Reshaping a minibinder for ribosomal protein uL10

The target is large ribosomal subunit protein uL10 from Erysipelotrichia: MAKEVLVAKQAIVDEVAEKLNNSASVVVAEYRGLTVAEVTELRTALRAEDVEMKVYKNKLVKRATEAAGMSELDEFLSGPNALVFGHSDAVAPARVLAKFAKDHEALVLKAGIVEGKMCDEAEIKALSKLPSRDGMYSMLLACLKDPTAKVARVVKALADKKSEGEAAPVETAEAASEEAAA

The starting design is a helical minibinder of 72 residues: SLEEFLEELKKEDYKIQVLILRYLFIYMYELLRKMPNYKEKKEEFFNFFKEIFEKVSPKAYEEILEEVKKLD

The two are predicted to dock like this:
């Protein structure tokens, strides 16, 4: 019984540490006061961006942050928290959470680590205001003063299709063939 | 719009300016590296960002530039 409890707790610590190390970002958010329907809505919005929200005991999270070298988060791990992991887009957690928090005061962003950099609440909010992917792409096109802008738009479309599924590349190859025939 | 975004960024604290500029610079550099002929466009990219840093926060340019060069 005691041995089984220690193994189970260590398994949770290992899980959290793995997620901390393999995610592009993590945000600590207080979510108490959200209804079941609101949490479901939030999880759906997060899943659409490849973002995962998980609730763990703060003591186990602190063990994991120490193992992952992210103990700077520990001062924010008091009270009822969720960890919100961005697996691919480092800004997606901040963006989705901040948008949701505008309409739901119970959701509070506390801190995070984005691309290995510790961010406080103000920094997380600032990151959530970054231009959309299209806006950032427009910035890149503006810094390129030539026709490669057309090529960059095509590359972006291909990247977006890959994130939706593996079948998308076939359609992209057909489009490239049509351009060559013209 | 880019101009509106940069104007809002000028109003932020230096810490926030560096954070946002670093993220934008790194993210757009990663996009550039995926483009055909990225090596030929590399100089134009760095010149463009240098102009942005001079308008928003010239102090941050040296620090962020060193970080971006490590991505190569």
């Amino acid at each position: 019984m005691a041995k089984e409890v220690l193994v189970a707790k260590q398994a949770i610590v290992d899980e959290v540490a793995e997620k901390l190390n393999n995610s592009a970002s993590v945000v600590v958010a207080e979510y108490r006061g959200l209804t079941v329907a609101e949490v479901t809505e939030l999880r759906t919005a997060l899943r659409a961006e490849d973002v995962e929200m998980k609730v763990y005991k703060n003591k186990l999270v602190k063990r994991a942050t120490e193992a992952a070298g992210m103990s700077e988060l520990d001062e924010f791990l008091s009270g009822p928290n969720a960890l919100v992991f961005g697996h691919s887009d480092a800004v997606a957690p901040a963006r989705v959470l901040a948008k949701f928090a505008k309409d739901h005061e119970a959701l509070v962003l506390k801190a995070g680590i984005v691309e290995g950099k510790m961010c406080d609440e103000a920094e997380i909010k600032a990151l959530s205001k970054l231009p959309s992917r299209d806006g950032m792409y427009s910035m890149l096109l503006a810094c390129l003063k030539d026709p490669t802008a057309k090529v960059a738009r095509v590359v972006k479309a291909l990247a977006d299709k890959k994130s939706e599924g593996e079948a998308a590349p076939v359609e992209t190859a057909e489009a490239a063939s049509e351009e060559a025939a013209a | 719009s880019l101009e509106e975004f940069l104007e809002e960024l000028k109003k932020e604290d230096y810490k926030i300016q560096v954070l946002i500029l670093r993220y934008l610079f790194i993210y757009m550099y990663e996009l550039l590296r995926k483009m055909p002929n990225y090596k030929e466009k590399k100089e134009e990219f760095f010149n463009f960002f240098k102009e942005i840093f001079e308008k928003v926060s010239p102090k941050a340019y040296e620090e962020i530039l060193e970080e971006v060069k490590k991505l190569d």

The site is mostly helical. The binder's second helix lies across a nonpolar stretch of the target formed by Leu127, Leu130, Met136, Met139 and Leu140. Its third helix reaches target Cys143 and Leu144, and its first covers Leu130, Pro131 and Met139. Charged target residues, including Glu115, Lys117, Asp120, Glu123 and Arg133, lie around this stretch.

All structures here are models, and each verdict on whether binding rises, falls or holds comes from computation, with nothing measured. Every step starts from the best design so far and is compared with it. Residues numbered up to 72 are the binder's, and higher numbers are the target's.

Step 1 combines L24K and K41Y. Binder Leu24 rests on target Leu130 and Met136, while Lys41 lies against Leu144 and Asp146. Predicted affinity is far lower, and the starting design stays. The variant has no reliable placement on the target, so there are no new contacts to inspect. Burying a lysine's charge between nonpolar side chains is a plausible cause, though this pair does not separate the substitutions.

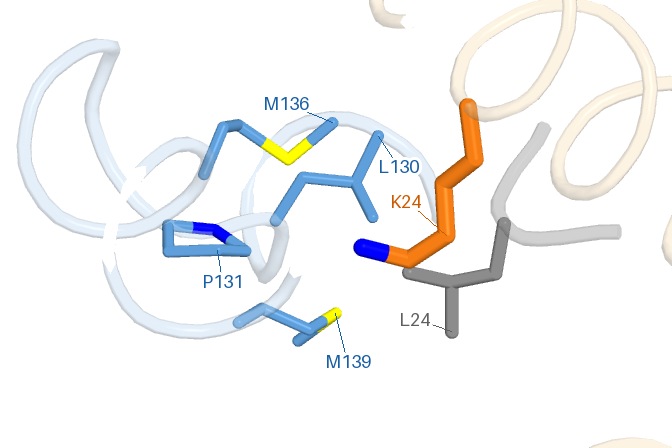
L24K beside target Leu130, Pro131, Met136 and Met139, with the old side chain gray, the new one orange and target residues blue. Dashes in these pictures mark polar contacts in a single prediction; some don't hold up in repeat predictions, and the text doesn't count them.

Step 2 makes Y23I, Y27Q, E44D and F48Y. Tyr23 covers target Val91, Leu127, Leu130 and Met136, and Tyr27 also touches Met136. Glu44 only grazes residues 143, 145 and 146, and Phe48 sits on Cys143. The result is superior by the score, and all four substitutions are kept. The binder shifts, with Ile23 against Glu115, Leu127 and Leu130, Gln27 on Met136, Asp44 brushing Leu144 and Tyr48 on Cys143. Arg22 now reaches Lys117 and Met28 reaches Met136, while Leu32 leaves Leu144. Removing two bulky rings may let the second helix settle better, but the credit belongs to the group.

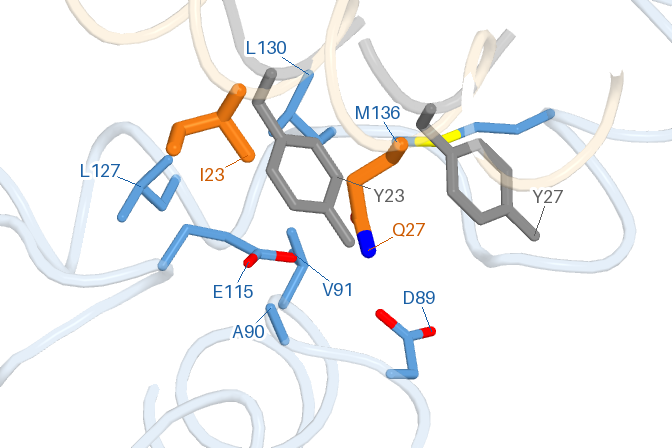
Y23I and Y27Q among target Asp89, Val91, Glu115, Leu127, Leu130 and Met136.

Step 3 tries I20D and I26K. Ile20 nestles against target Ala126, Leu127 and Leu130, whereas Ile26 has only a glancing contact with Glu115. Predicted affinity drops, so neither is kept. In the shifted complex, Asp20 hardly meets its nonpolar neighbors, Leu24 loses Leu130, and Lys26 forms no salt bridge with Glu115. A short, charged aspartate is probably a poor substitute for isoleucine on such a greasy surface.

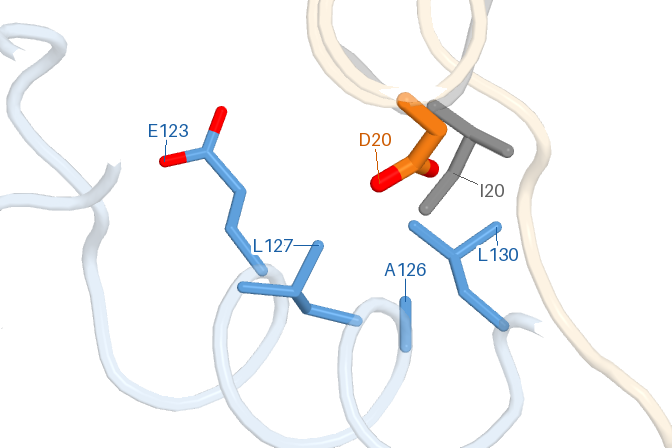
I20D with target Glu123, Ala126, Leu127 and Leu130.

Step 4 tests K41Y alone, at a lysine that now touches just target Leu144. The score is essentially unchanged, and Lys41 stays. The binder moves a little, and the tyrosine lies against Leu144 and Lys150 and hydrogen-bonds to Arg153. Binder Lys15 also gains a salt bridge with Glu123, so added contacts need not bring a better prediction. Tolerance of tyrosine here points toward L24K as the trouble in step 1, although the surrounding design has changed.

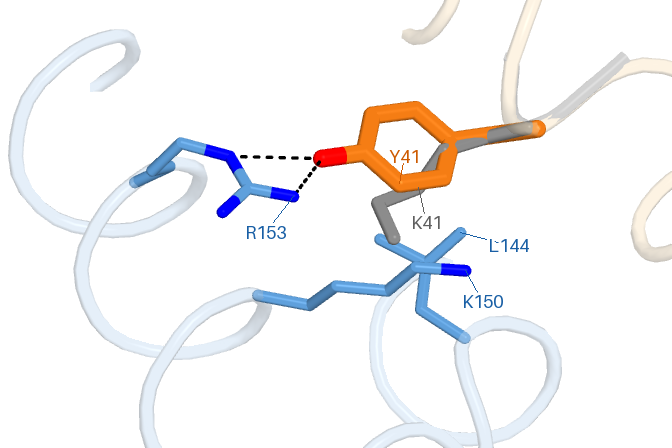
K41Y near target Leu144, Lys150 and Arg153, with the old binder laid onto the new pose.

In step 5, F45L replaces a ring that leans on target Leu140. Predicted affinity is about the same, and the design keeps Phe45. The leucine only skims Leu140, Cys143 and Leu144, which suggests that close packing by this ring contributes little.

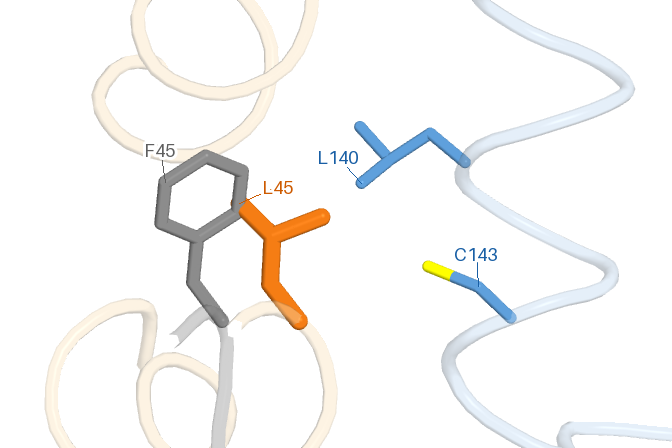
F45L next to target Leu140 and Cys143.

Step 6 pairs I20F with Q27E. Ile20 sits on target Ala126, Leu127 and Leu130, and Gln27 on Met136. This variant is far inferior by the score and is dropped. The model cannot place it with confidence. Phenylalanine may be too large for the space at position 20, or glutamate may be unwelcome near the target's acidic Asp89 and Glu115, and both could be true.

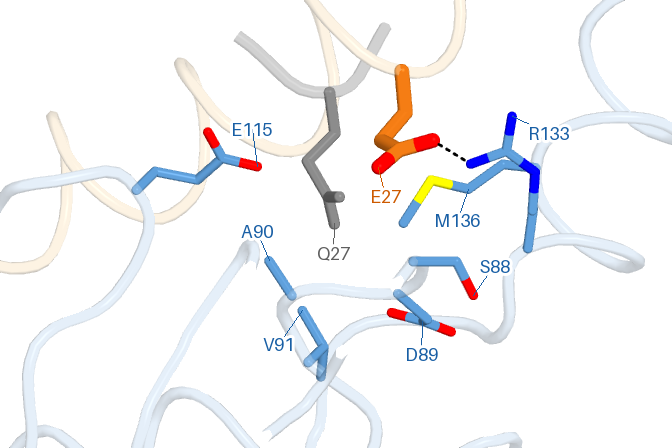
Q27E with target residues including Asp89, Val91, Glu115, Arg133 and Met136.

Step 7 introduces L19I and K34E. Leu19 contacts target Cys119, Glu123 and Leu127, while Lys34 has no lasting partner. Predicted affinity is higher, making this the best design so far. Ile19 keeps the leucine's neighbors, and Glu34 forms a salt bridge with Arg133. Turning a positive charge into a negative one beside an arginine is the likelier source of the gain, although neither substitution is tested alone.

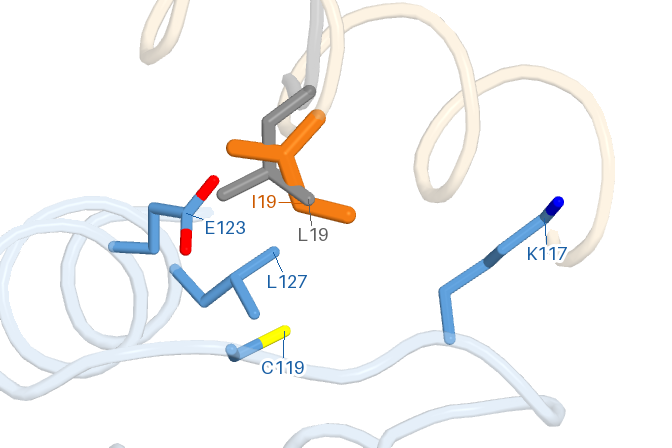
L19I among target Lys117, Cys119, Glu123 and Leu127.

Step 8 is the single substitution L24M, where the leucine touches target Leu130 and Met136. The score improves, and Met24 is carried forward. The methionine retains only Leu130. Elsewhere, binder Arg22 gains a hydrogen bond to the backbone of Val114, and Met35 lets go of Leu140. The contacts give no clear explanation, but an unbranched, flexible side chain may fit this nonpolar spot with less strain.

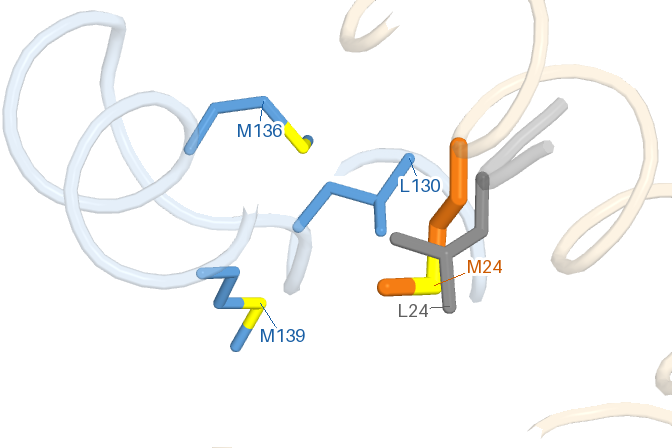
L24M beside target Leu130, Met136 and Met139.

Step 9 brings together F5Y, I19L, I26E and F45V. Phe5 lies on target Leu130 and Met139, Ile19 on Cys119, Glu123 and Leu127, Ile26 on Glu115, and Phe45 on Leu140. Predicted affinity falls sharply, and the set is discarded. With the binder shifted, Tyr5 hydrogen-bonds to the backbone of Ala126 but leaves Met139, Leu19 trades Leu127 for Lys117, and Val45 touches Leu140, Cys143 and Leu144. Glu26 ends up close to Glu115. Repulsion between those two acids is a reasonable suspect, as is lost packing by Ile16 and Ile20, but the blame cannot be divided.

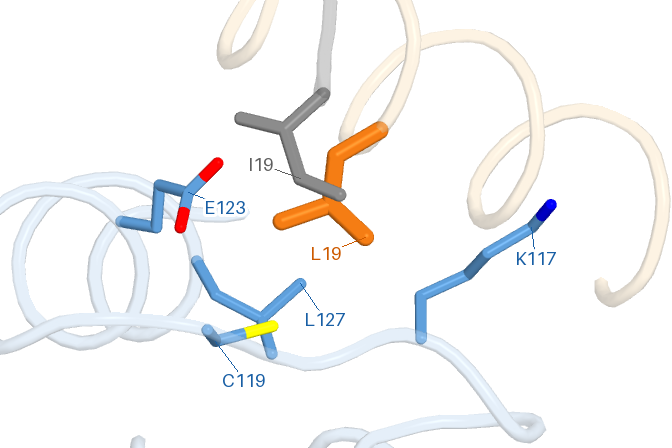
I19L with target Lys117, Cys119, Glu123 and Leu127.

Step 10 reverses a charge with K41D, at the lysine resting on target Leu144. By the score the variant is inferior, so Lys41 remains. Asp41 keeps Leu144, and both it and Asp44 form salt bridges with Arg153. Farther along the interface, however, Arg22 loses its hold on Val114 and Glu115. Exposed salt bridges often yield little because water competes for the charges, and these may not cover the losses.

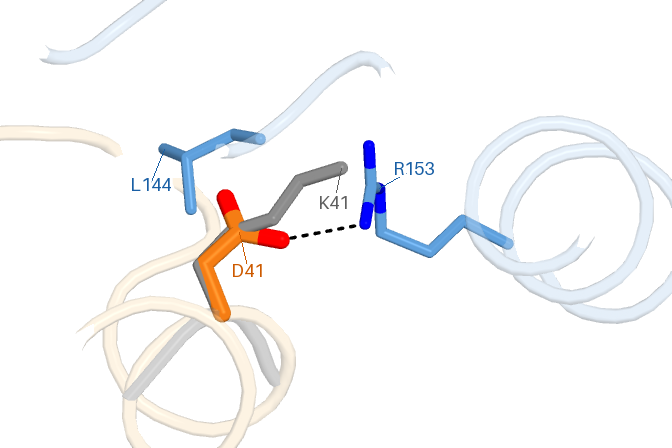
K41D near target Leu144 and Arg153, with the old binder laid onto the new pose.

Step 11 makes I26M, changing the isoleucine that lies against target Glu115. The predicted affinity is much lower, and Ile26 is retained. Methionine finds no stable contact, Ile16 comes away from Glu123 and Ala126, and Ile19 leaves Leu127. Binder Arg22 also sits near the similarly charged Lys117. The compact, branched isoleucine seems to help seat the whole helix, a larger role than its own contact suggests.

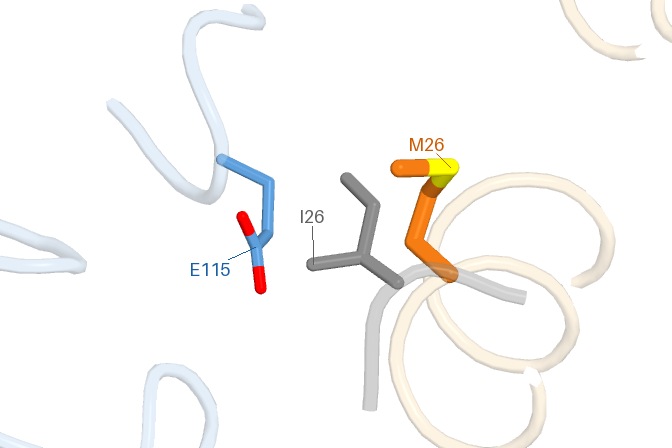
I26M and target Glu115.

Step 12 combines I20V and K41D. Ile20 touches target Ala126, Leu127 and Leu130, and Lys41 touches Leu144. The pair scores far below the best design so far and is set aside. The binder takes a different pose, in which Val20 reaches only Leu130 and Asp41 forms a salt bridge with Lys150. Since K41D alone costs less, trimming a methyl group from position 20 probably adds to the damage.

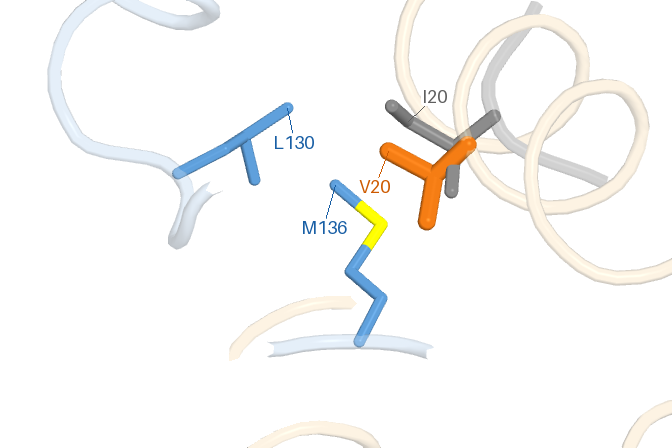
I20V near target Leu130 and Met136, with the old binder laid onto the new pose.

Step 13 makes I23L, M24L, I26L and E34R. Ile23 contacts target Val114, Glu115, Leu127 and Leu130, Met24 contacts Leu130, Ile26 contacts Glu115, and Glu34 pairs with Arg133. Predicted affinity is far lower, and none is adopted. Leu23 loses Leu130, Leu24 regains Met136, and Leu26 scarcely reaches Glu115. Arg34 now faces Arg133, turning attraction into likely repulsion, and Lys15 loses its salt bridge with Asp120. The charge reversal and the undoing of L24M may both contribute.

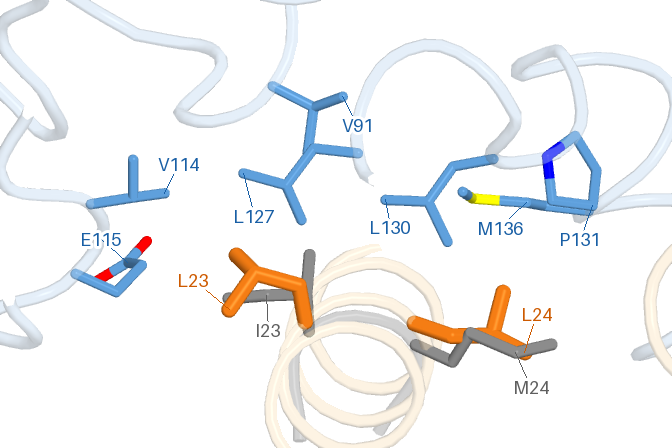
I23L and M24L among target Val91, Val114, Glu115, Leu127, Leu130 and Met136.

Step 14 tries F46L and E51K, two third-helix positions with no persistent target contact. The outcome is inferior by the score, and both are left behind. The new residues make no steady contact either, yet the binder shifts. Leu6 and Gln17 pick up target Val154 and Leu158, while Ile20 loses Leu130 and Arg22 loses its backbone hydrogen bonds to Val114 and Glu115. The effect appears indirect, perhaps through the packing of the binder's own helices.

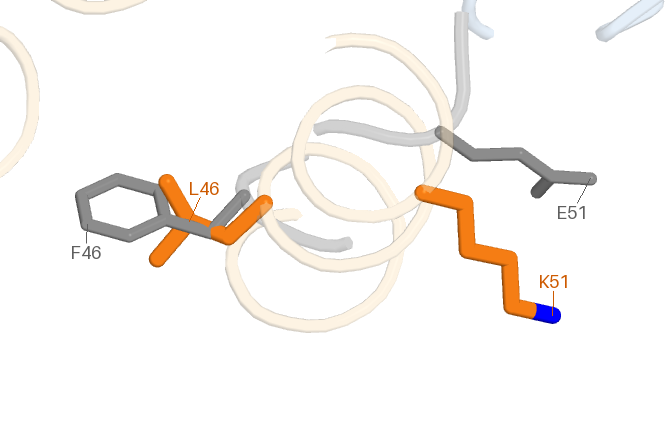
E51K and F46L, with the old binder laid onto the new pose and no target residue close enough to draw.

Step 15 is M24W, at the methionine on target Leu130. Predicted affinity is lower, so Met24 stays. Tryptophan spreads across Leu130, Met136 and Met139, but Ile19 loses Leu127 and Arg22 again gives up its backbone hydrogen bonds. The large, rigid ring may gain local contact at the expense of the fit farther along the helix.

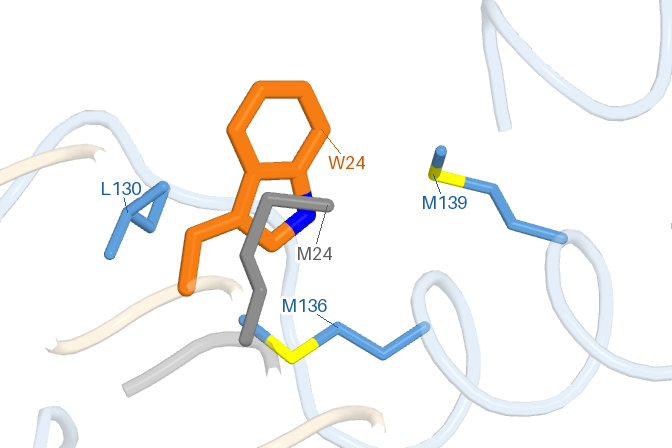
M24W against target Leu130, Met136 and Met139.

Step 16 joins K41D with I64L. Lys41 touches target Leu144, and Ile64, in the fourth helix, has no regular contact with the target. This combination is superior by the score, and both substitutions are kept. Asp41 stays on Leu144, and Leu64 remains off the interface. Binder Leu2 gains Ala142 and Cys143, while Ile16 loses Ala126, Ile19 loses Leu127 and Arg22 loses its bond to Val114. Because K41D alone lowers the score of the same parent, I64L makes the difference in this pairing. It may adjust how the helices pack together, though the contacts do not establish that.

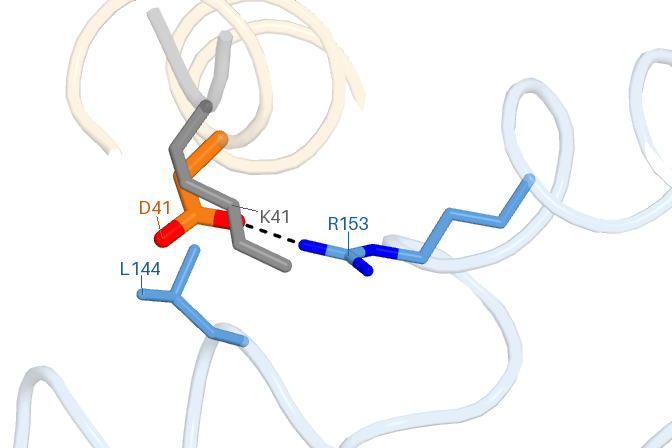
K41D by target Leu144 and Arg153, with the old binder laid onto the new pose.

Step 17 tests I20V with F49M. Ile20 now rests on target Ala126 and Leu127, and Phe49 just brushes Cys143. Predicted affinity declines, and the pair is not kept. Val20 touches Ala126, Leu127 and Leu130, while Met49 has no steady partner. In the first helix, Leu2 loses Ala142 and Cys143, and Phe5 loses Met139. Either smaller side chain could be loosening that helix's support.

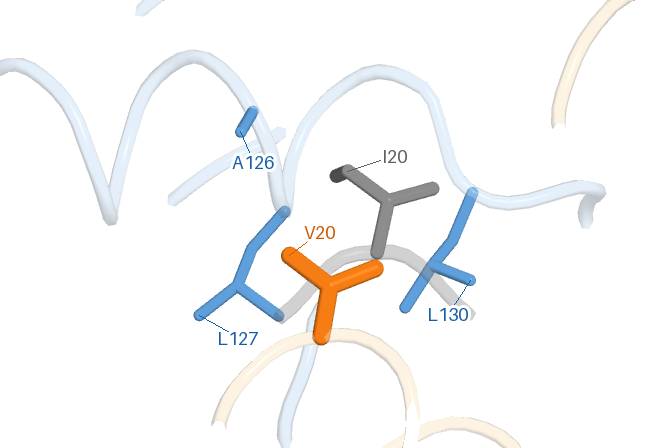
I20V with target Ala126, Leu127 and Leu130.

Step 18 pairs I20V with F46L, changing the isoleucine on target Ala126 and Leu127 and a phenylalanine away from the interface. The score is far worse, and the design from step 16 stands. Val20 again touches Ala126, Leu127 and Leu130, and Leu46 stays off the target. The binder shifts, with Leu2 losing Ala142 and Tyr48 losing Asp146. Both substitutions appear in earlier losing pairs, which casts suspicion on each without isolating either.

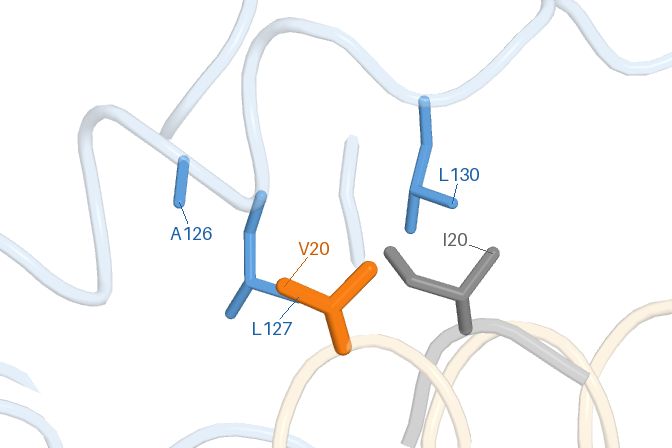
I20V beside target Ala126, Leu127 and Leu130.

The best design overall is the one from step 16: SLEEFLEELKKEDYKIQVIILRIMFIQMYELLREMPNYKEDKEDFFNYFKEIFEKVSPKAYEELLEEVKKLD

It carries L19I, Y23I, L24M, Y27Q, K34E, K41D, E44D, F48Y and I64L. Its predicted affinity is far higher than that of the starting design, and its interface is modelled with confidence.

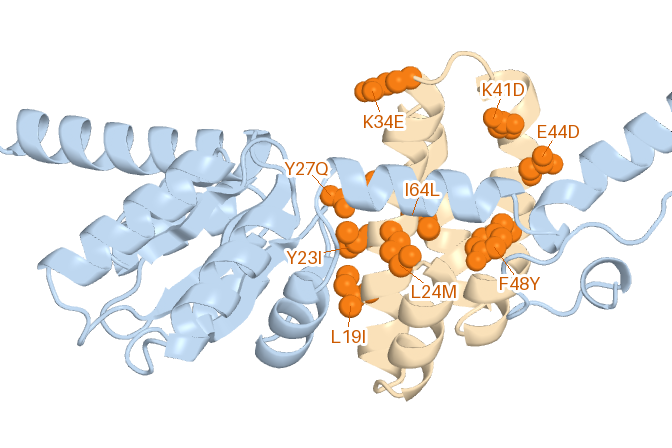
The final complex, with the target pale blue, the binder pale orange and the side chains that differ from the start as orange spheres.

The predictions favor a second helix that lays medium-sized nonpolar side chains along the target. Isoleucines at binder positions 19, 20 and 23 cover the stretch from Val114 to Leu130, and Met24, Met28 and Leu31 continue over Leu130, Met136, Tyr137 and Leu140. Position 24 does best with methionine and position 26 with isoleucine, and every variant that replaces Ile20 scores lower, though always with a second substitution present. Leu2 and Phe5 on Met139, and Tyr48 on Cys143, flank this center.

Around the edge, the favored design matches the target's polar groups: Glu34 with Arg133, Asp44 with Arg153, Lys15 with Asp120 and Glu123, Glu67 with Lys117, Gln27 with Asp89, and Arg22 with the backbone of Glu115. Positions 41 and 45 are more tolerant, although Asp41 is favored only alongside Leu64. The predictions argue against charge at positions 20 and 24, large rings at those same positions, an acid at 26 and a base at 34. They also counsel care with Phe46 and Phe49, which hardly meet the target but may support the side chains that do.